Design review of an antibody Fv against a Trichlorobacter DUF1858 protein

An arginine at the end of a helix, with a lysine beside it and another arginine one turn back, marked this site on the DUF1858 domain-containing protein from Trichlorobacter. All structures and binding effects here were model predictions, and experiments might show something different.

Target sequence: MTITLTADTSVLELVEHHPETEAVFERYTKRLGICICCECLFCSLKDVAARYELDLDELMARLNSAIESDLKESPCA

Starting antibody Fv: VH: QVQLVQSGAEVKKPGASVKVSCKASGYTSTNLAVSWVRQAPGQGLEWMGVIRLDGSTDYAQKLQGRVTMTTDTSTSTAYMELRSLRSDDTAVYYCARVRDSTLDVWGQGTTVTVSS VL: DIQMTQSPSSLSASVGDRVTITCRASEDIYDELSWYQQKPGKAPKLLIYAATSLKTGVPSRFSGSGSGTDFTLTISSLQPEDFATYYCQQDYDLSTFGQGTKLEIK

Co-folded model of the target and the binder:
């Protein structure tokens, strides 16, 4: 598992390799009423941002933060 | 660049209703989620509720039953209607775009004065 | 409802000072806290989102820290344009603003 995402990473790749990121997408459902995993599972993160008019930099920052927090809770990293 | 332009000031009597509009410009309306926040004179910010991209709403507990939030995606406009007005509803009413769980763009505010 | 308590309610400071404002949530809100600046007669302006993330265009002298229930907004070197009222906001469950902190010139 890499801890670096790119704008071309798909939602599916991301949730398969980093299940903790599902919580980030659930926040978008709670706040905006969108289901990224339902509607855009095979979209790249760039396409998610364009489709829902999100700030890609903010989206990637939240996803990276979730991944980094999980790695810190894994002391054998 | 998204801008939110609100309708003009309103003077209302107790028991009336007010409907404030909030028109978004600069990008598509299909992704507009809006929260409404009010501020009584000399007081802090009070969250009123949210309408999401799918049309679902949540309202502050104290306003349940008196408030309705709607959107018209064809005109990129959000509306907040507050019914059964009381003098303590006198405030500036703001709309704000919800983006990534935060209020990043705010309208200019609409003053609603409720007086007999 | 989640209550947000800001401290202090007001404070006086001089240009160049380091200022901290705290916000406490009544229950765990993780990182779902934002900070806003409001000047008289104007709409609030977003400074910090997700507890620590600086909104684009906001000066780097502003920073946010904390998670869970205790959060801090810091202004590292106060400028004349920073005299305003500051609000925290949780948006973890519905939404609630803190009561505000008025930052005044000494």
């Amino acid at each position: 598992m890499t801890i670096t995402l790119t704008a071309d990473t798909s939602v599916l790749e991301l949730v398969e390799h980093h299940p903790e990121t599902e919580a980030v997408f659930e926040r978008y459902t709670k706040r905006l009423g969108i289901c990224i995993c339902c509607e855009c599972l095979f979209c790249s993160l760039k396409d998610v941002a364009a489709r829902y008019e999100l700030d890609l930099d903010e989206l990637m920052a939240r996803l990276n933060s979730a991944i980094e927090s999980d790695l810190k809770e894994s002391p054998c990293a | 660049q998204v801008q939110l332009v609100q309708s003009g000031a309103e003077v209302k009597k107790p028991g009336a209703s007010v409907k404030v509009s909030c028109k978004a410009s600069g990008y598509t309306s299909t992704n507009l989620a809006v929260s409404w926040v009010r501020q009584a004179p000399g007081q802090g910010l009070e969250w009123m509720g949210v309408i999401r991209l799918d049309g679902s709403t949540d309202y502050a507990q104290k306003l349940q039953g008196r408030v309705t939030m709607t959107t018209d995606t064809s005109t990129s406009t959000a509306y907040m209607e507050l019914r059964s007005l009381r003098s303590d509803d006198t405030a500036v009413y703001y709309c704000a775009r919800v983006r990534d769980s935060t209020l990043d763009v705010w309208g200019q505010g609409t003053t609603v004065t409720v007086s007999s | 409802d989640i209550q947000m308590t800001q401290s202090p309610s007001s404070l006086s400071a001089s240009v160049g000072d380091r200022v901290t404002i705290t916000c406490r949530a009544s229950e765990d809100i993780y990182d779902e806290l934002s900070w806003y600046q409001q000047k008289p007669g104007k709409a609030p302006k977003l400074l910090i989102y997700a507890a620590t993330s600086l909104k684009t265009g906001v000066p780097s002298r502003f920073s946010g820290s904390g998670s869970g229930t205790d959060f801090t907004l810091t202004i590292s070197s106060l400028q004349p344009e920073d005299f305003a009222t500051y609000y925290c906001q949780q948006d973890y469950d519905l939404s609630t603003f803190g009561q505000g902190t008025k930052l005044e010139i000494k």

Numbering ran sequentially along each chain. Binder residues are labelled heavy-chain or light-chain, and all others belong to the target. The starting design, which served as the first lead, faced Arg27 and Arg31 with light-chain acids, while its heavy-chain loops reached Leu32, Glu53 and Glu58.

Under heavy-chain D100K and S101Q, both in CDR-H3, predicted affinity moved downward. Heavy-chain Asp100 had rested against Tyr28 and the like-charged Glu58, with a backbone hydrogen bond to Arg62. A lysine might have suited Glu58, but it would also have added positive charge near the target's arginines. The variant could not be placed reliably, so no new contacts could explain the loss.

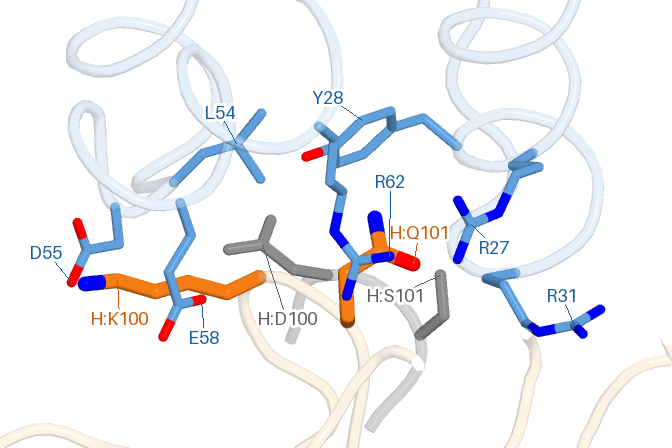
Heavy-chain D100K and S101Q laid onto the earlier pose, with old side chains gray, new ones orange, and target residues including Tyr28, Glu58 and Arg62 blue. The close-ups each come from a single predicted structure, whose polar contacts are dashed; the discussion ignores those that don't recur across predictions.

Binding was modelled for heavy-chain L53A in CDR-H2, which neither helped nor hurt. Alanine kept the backbone hydrogen bond to Leu32 but gave up the leucine's side-chain contact with Leu32 and Ile34. Heavy-chain Ala33 and Asn31 took up those surfaces, perhaps compensating.

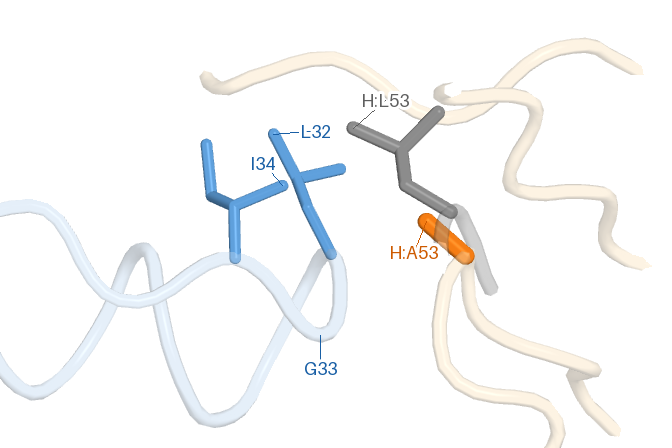
Heavy-chain L53A beside target Leu32, Gly33 and Ile34.

It seemed from the prediction that heavy-chain S101Q alone left affinity about where it was. The serine had only grazed Arg31, whereas glutamine lay against Arg27, Arg31 and Arg62, though hydrogen bonds to Glu53 and Arg62 disappeared elsewhere. The earlier loss therefore probably came from the lysine or from the pairing.

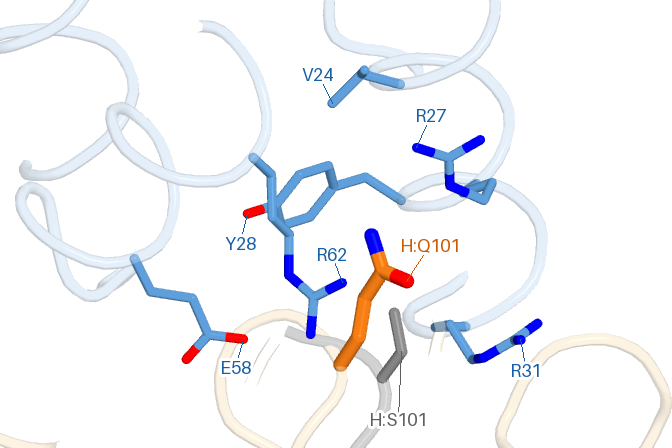
Heavy-chain S101Q among target Arg27, Arg31 and Arg62.

Relative to the current lead, heavy-chain T28S in CDR-H1 did not appreciably alter the predicted association. Threonine had hydrogen bonded to Glu53 through backbone and side chain, while serine hardly reached it, suggesting that these bonds contributed little.

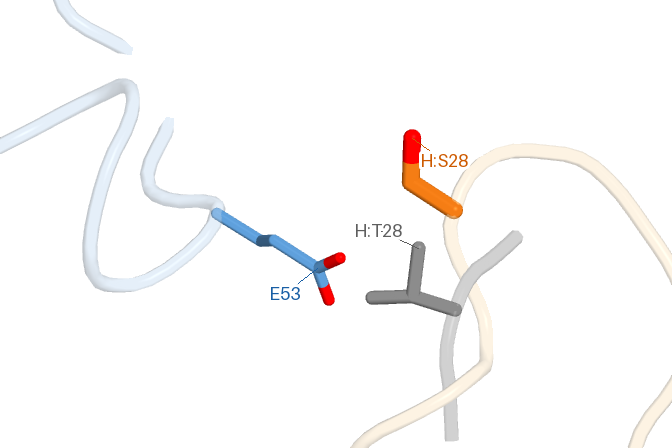
Heavy-chain T28S near target Glu53, with the old binder laid onto the new pose.

Under heavy-chain Y27E, also in CDR-H1, computed affinity barely moved. The tyrosine had brushed Glu53, and the glutamate made no lasting contact. Heavy-chain Thr28 lost its bonds to Glu53, while light-chain Lys55 gained a salt bridge to Glu58. The starting design remained the lead.

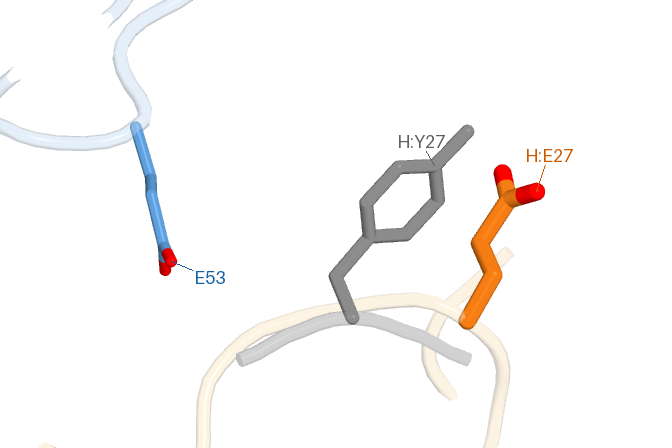
Heavy-chain Y27E near target Glu53.

Heavy-chain L53A, V98I and T102G were evaluated together and helped predicted binding. The alanine again kept its backbone bond to Leu32, as heavy-chain Ala33 and Asn31 met Leu32 and Ile34. In CDR-H3, isoleucine touched Leu32 as valine had, and glycine came just within reach of Arg31, where threonine had made no stable contact. Since L53A alone had been neutral, the gain probably involved the CDR-H3 changes. All three were carried forward.

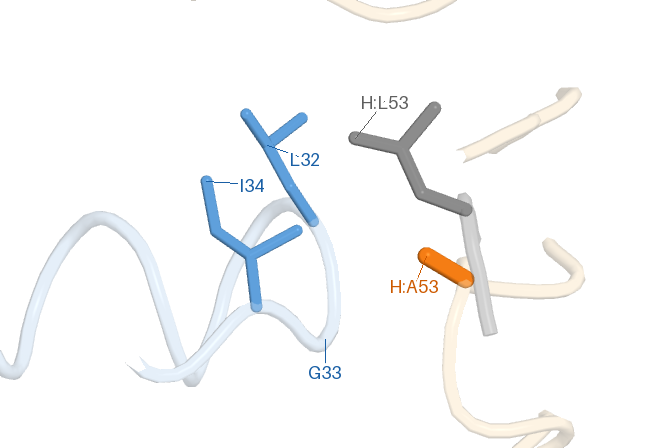
Heavy-chain L53A, one of this variant's changes, beside target Leu32, Gly33 and Ile34.

The model suggested that heavy-chain R99S with light-chain E32S left affinity lower. In CDR-H3, serine preserved the backbone bond to Arg31 but lost the arginine's contact with Leu54. In CDR-L1, removing the glutamate erased salt bridges to Arg27 and Arg31. Losing an acid opposite this basic patch was a plausible cause, although either change could have contributed.

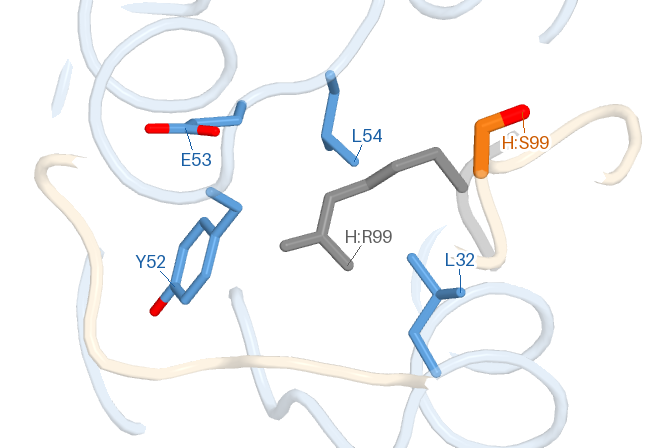
Heavy-chain R99S near target Leu32, Tyr52, Glu53 and Leu54.

Relative to the current lead, heavy-chain D100Y with light-chain Y30D strengthened the predicted association. Heavy-chain Asp100 had hydrogen bonded to Tyr28 but sat close to Glu58. Tyrosine removed that like-charge pairing, lay against Arg27, Tyr28 and Arg62, and made a backbone bond to Arg31. An aromatic ring can stack well on such side chains. Light-chain position 30 in CDR-L1 had no persistent contact before or after, so the tyrosine was the likelier contributor, though distant attraction from the new acid was possible. Both changes were kept.

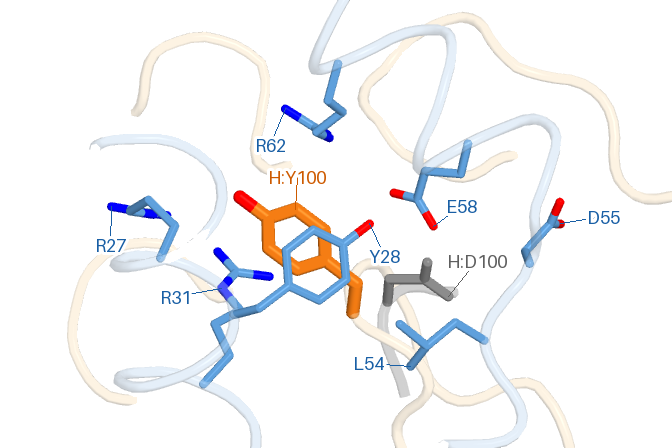
Heavy-chain D100Y among target Arg27, Tyr28, Arg31, Glu58 and Arg62.

Under heavy-chain R99S and S101F, predicted affinity fell. The arginine's hydrogen bond to the Glu53 backbone gave way to a backbone bond from serine to Arg31. Phenylalanine settled against Glu58 and Arg62, farther-reaching than the serine it replaced, while heavy-chain Tyr100 lost its bond to Arg31. Both variants containing R99S had now fared worse, which implicated that change without isolating it.

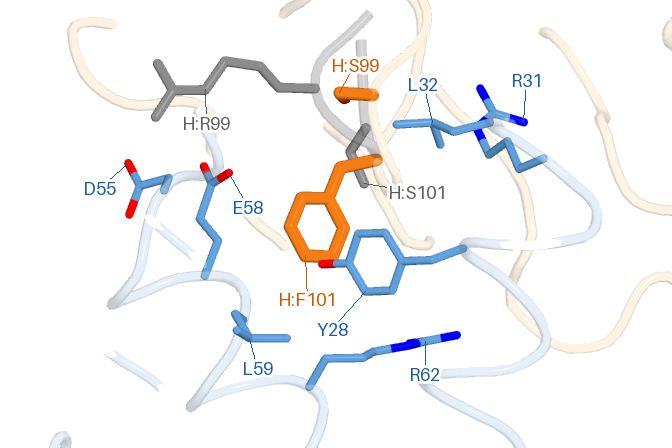
Heavy-chain R99S and S101F near target Arg31, Glu58 and Arg62.

Binding was computed for heavy-chain S29N with D54T, which hurt it severely. In CDR-H1, asparagine kept the serine's contact with Glu53 and added a backbone bond. In CDR-H2, threonine met Gly33 just as aspartate had. Heavy-chain Asn31 left Ile34, but these modest shifts did not explain so large a loss.

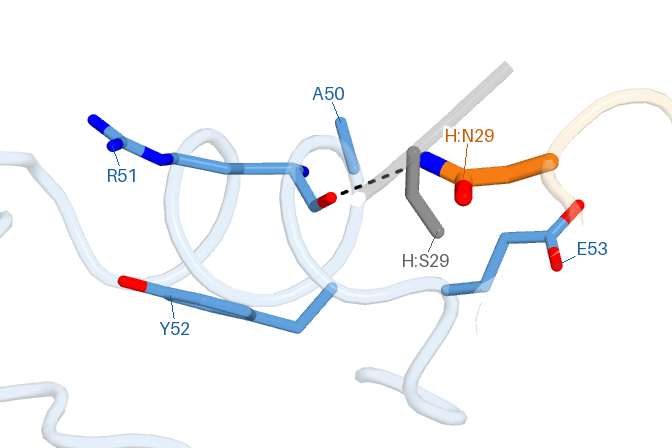
Heavy-chain S29N near target Arg51, Tyr52 and Glu53.

It appeared that heavy-chain A33Q with D54S left predicted affinity far lower. Glutamine in CDR-H1 still touched Leu32, serine still touched Gly33, and heavy-chain Asn31 again left Ile34. A larger polar side chain may have suited the leucine poorly. Both this variant and the previous one also removed heavy-chain Asp54, hinting that its charge or its effect on loop shape mattered, though it was never changed alone.

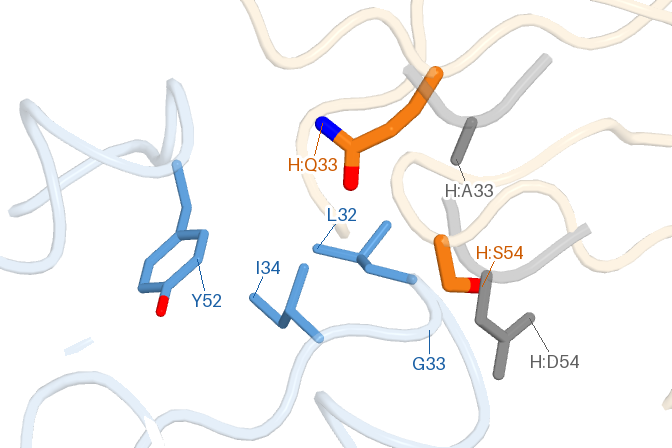
Heavy-chain D54S and A33Q beside target Leu32, Gly33, Ile34 and Tyr52.

Relative to the current lead, heavy-chain T28G left the modelled association essentially unchanged. Glycine kept the backbone bond to Glu53, and heavy-chain Thr30 supplied a hydrogen bond in place of the lost hydroxyl. As with T28S, the threonine side chain seemed dispensable.

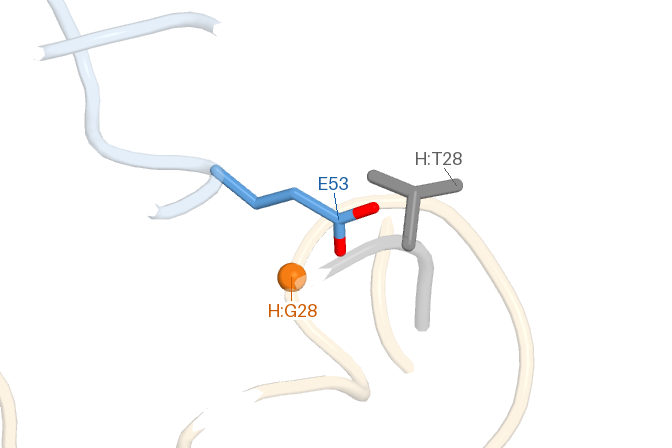
Heavy-chain T28G near target Glu53, with the old binder laid onto the new pose.

Under heavy-chain S101R, predicted affinity dropped sharply. Where serine had lightly touched Arg31 and Glu58, arginine put a positive charge close to Arg31 and Arg62, and heavy-chain Tyr100 lost its backbone bond to Arg31. Since glutamine had been tolerated here in the starting design, repulsion was a likelier cause than length.

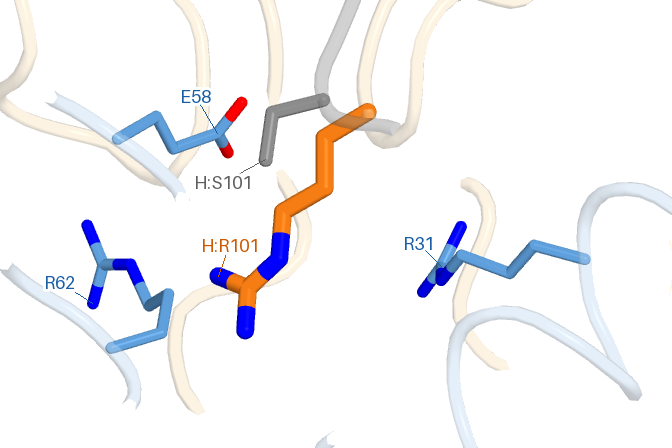
Heavy-chain S101R among target Arg31, Glu58 and Arg62.

Heavy-chain T28G, I98P and Y100Q were assessed together and hurt predicted binding. Glycine retained the backbone bond to Glu53, and proline still met Leu32. Glutamine kept the tyrosine's contacts with Tyr28, Arg31 and Arg62 but exchanged Arg27 for Glu58. With T28G neutral alone, the likely causes were the missing ring, a proline constraining CDR-H3, or both.

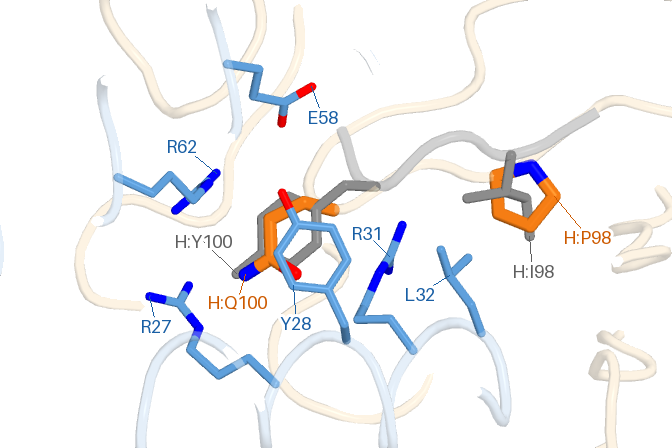
Heavy-chain Y100Q and I98P near target Arg27, Tyr28, Arg31, Leu32 and Arg62.

It would seem that light-chain Y49V with Y92A left predicted affinity higher. The framework valine gave up the tyrosine's contact with Glu58. In CDR-L3, alanine made a backbone bond to Lys30 that the tyrosine had formed in the starting design but since lost, and heavy-chain Tyr100 extended to Val24. Smaller side chains may have let the Fv settle more favorably, though their effects were not separated. Both joined the lead.

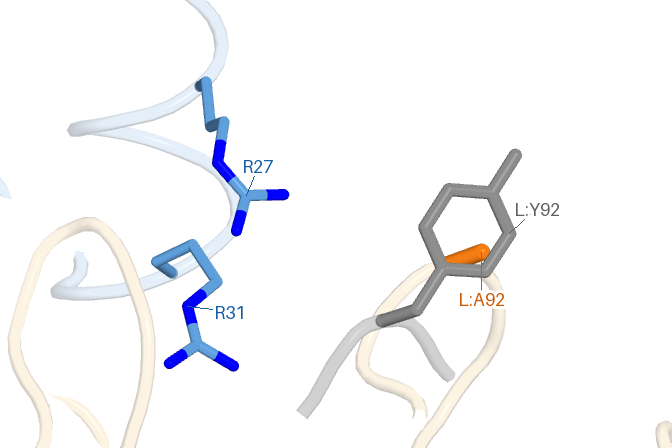
Light-chain Y92A near target Arg27 and Arg31.

Relative to the current lead, light-chain D91I in CDR-L3 weakened the predicted association. Isoleucine still lay against Arg31 and made a backbone bond to it, but could not reproduce the aspartate's salt bridge. Light-chain Glu32 picked up a bridge to Arg31, apparently without making up the difference. This single change supported keeping an acid at that position.

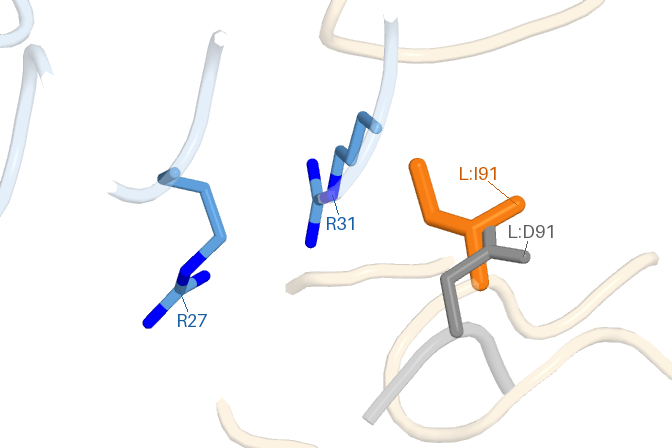
Light-chain D91I beside target Arg27 and Arg31.

Under heavy-chain I98V, computed affinity moved upward. Isoleucine in the current lead had contacted Arg31, whereas the smaller valine met both Arg31 and Leu32. Heavy-chain Asn31 left Ile34 and hydrogen bonded to Glu53 and the Arg51 backbone, while heavy-chain Ser29 let go of Glu53. Valine apparently fitted better in this setting, and the change was kept. This return to the starting residue also suggested that T102G had mattered more than V98I in the earlier triple change.

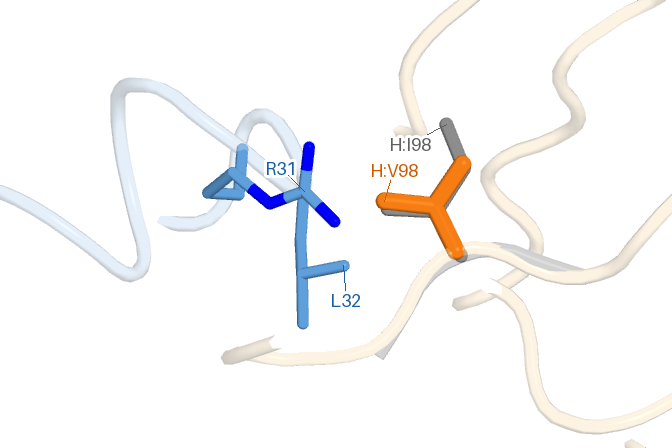
Heavy-chain I98V beside target Arg31 and Leu32.

That variant was the best overall, with a confidently modelled interface and predicted binding far better than at the start. It carried heavy-chain L53A, D100Y and T102G and light-chain Y30D, Y49V and Y92A.

Final antibody Fv: VH: QVQLVQSGAEVKKPGASVKVSCKASGYTSTNLAVSWVRQAPGQGLEWMGVIRADGSTDYAQKLQGRVTMTTDTSTSTAYMELRSLRSDDTAVYYCARVRYSGLDVWGQGTTVTVSS VL: DIQMTQSPSSLSASVGDRVTITCRASEDIDDELSWYQQKPGKAPKLLIVAATSLKTGVPSRFSGSGSGTDFTLTISSLQPEDFATYYCQQDADLSTFGQGTKLEIK

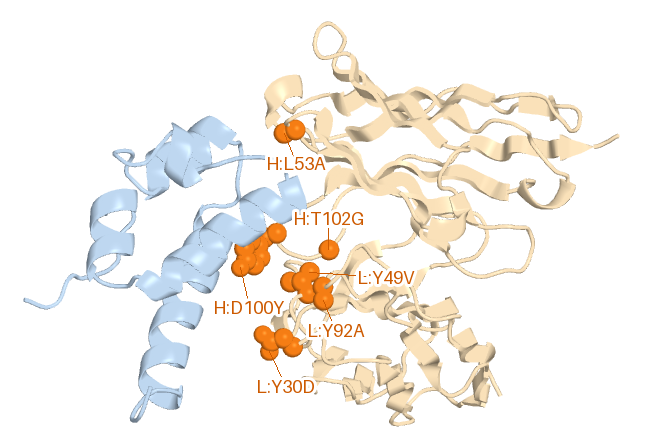
The final complex, with the target pale blue, the binder pale orange and side chains differing from the start shown as orange spheres.

The predictions favored meeting the target's Arg27, Arg31 and Arg62 with acids, most clearly at light-chain position 91, supported by light-chain Asp31 and Glu32. They favored an aromatic ring at heavy-chain position 100 against Val24, Arg27, Tyr28 and Arg62, and compact nonpolar residues around Leu32, namely heavy-chain Ala33 and Val98. Small residues at heavy-chain positions 53 and 102 and light-chain position 92 made backbone bonds to Leu32, Arg31 and Lys30, respectively, while heavy-chain positions 27 and 28 near Glu53 tolerated change. The predictions argued against positive charge at heavy-chain position 101, and probably 100, and against removing the acid at light-chain position 91. Less certainly, because they were only changed alongside other residues, heavy-chain Asp54 and Arg99 and light-chain Glu32 looked worth preserving.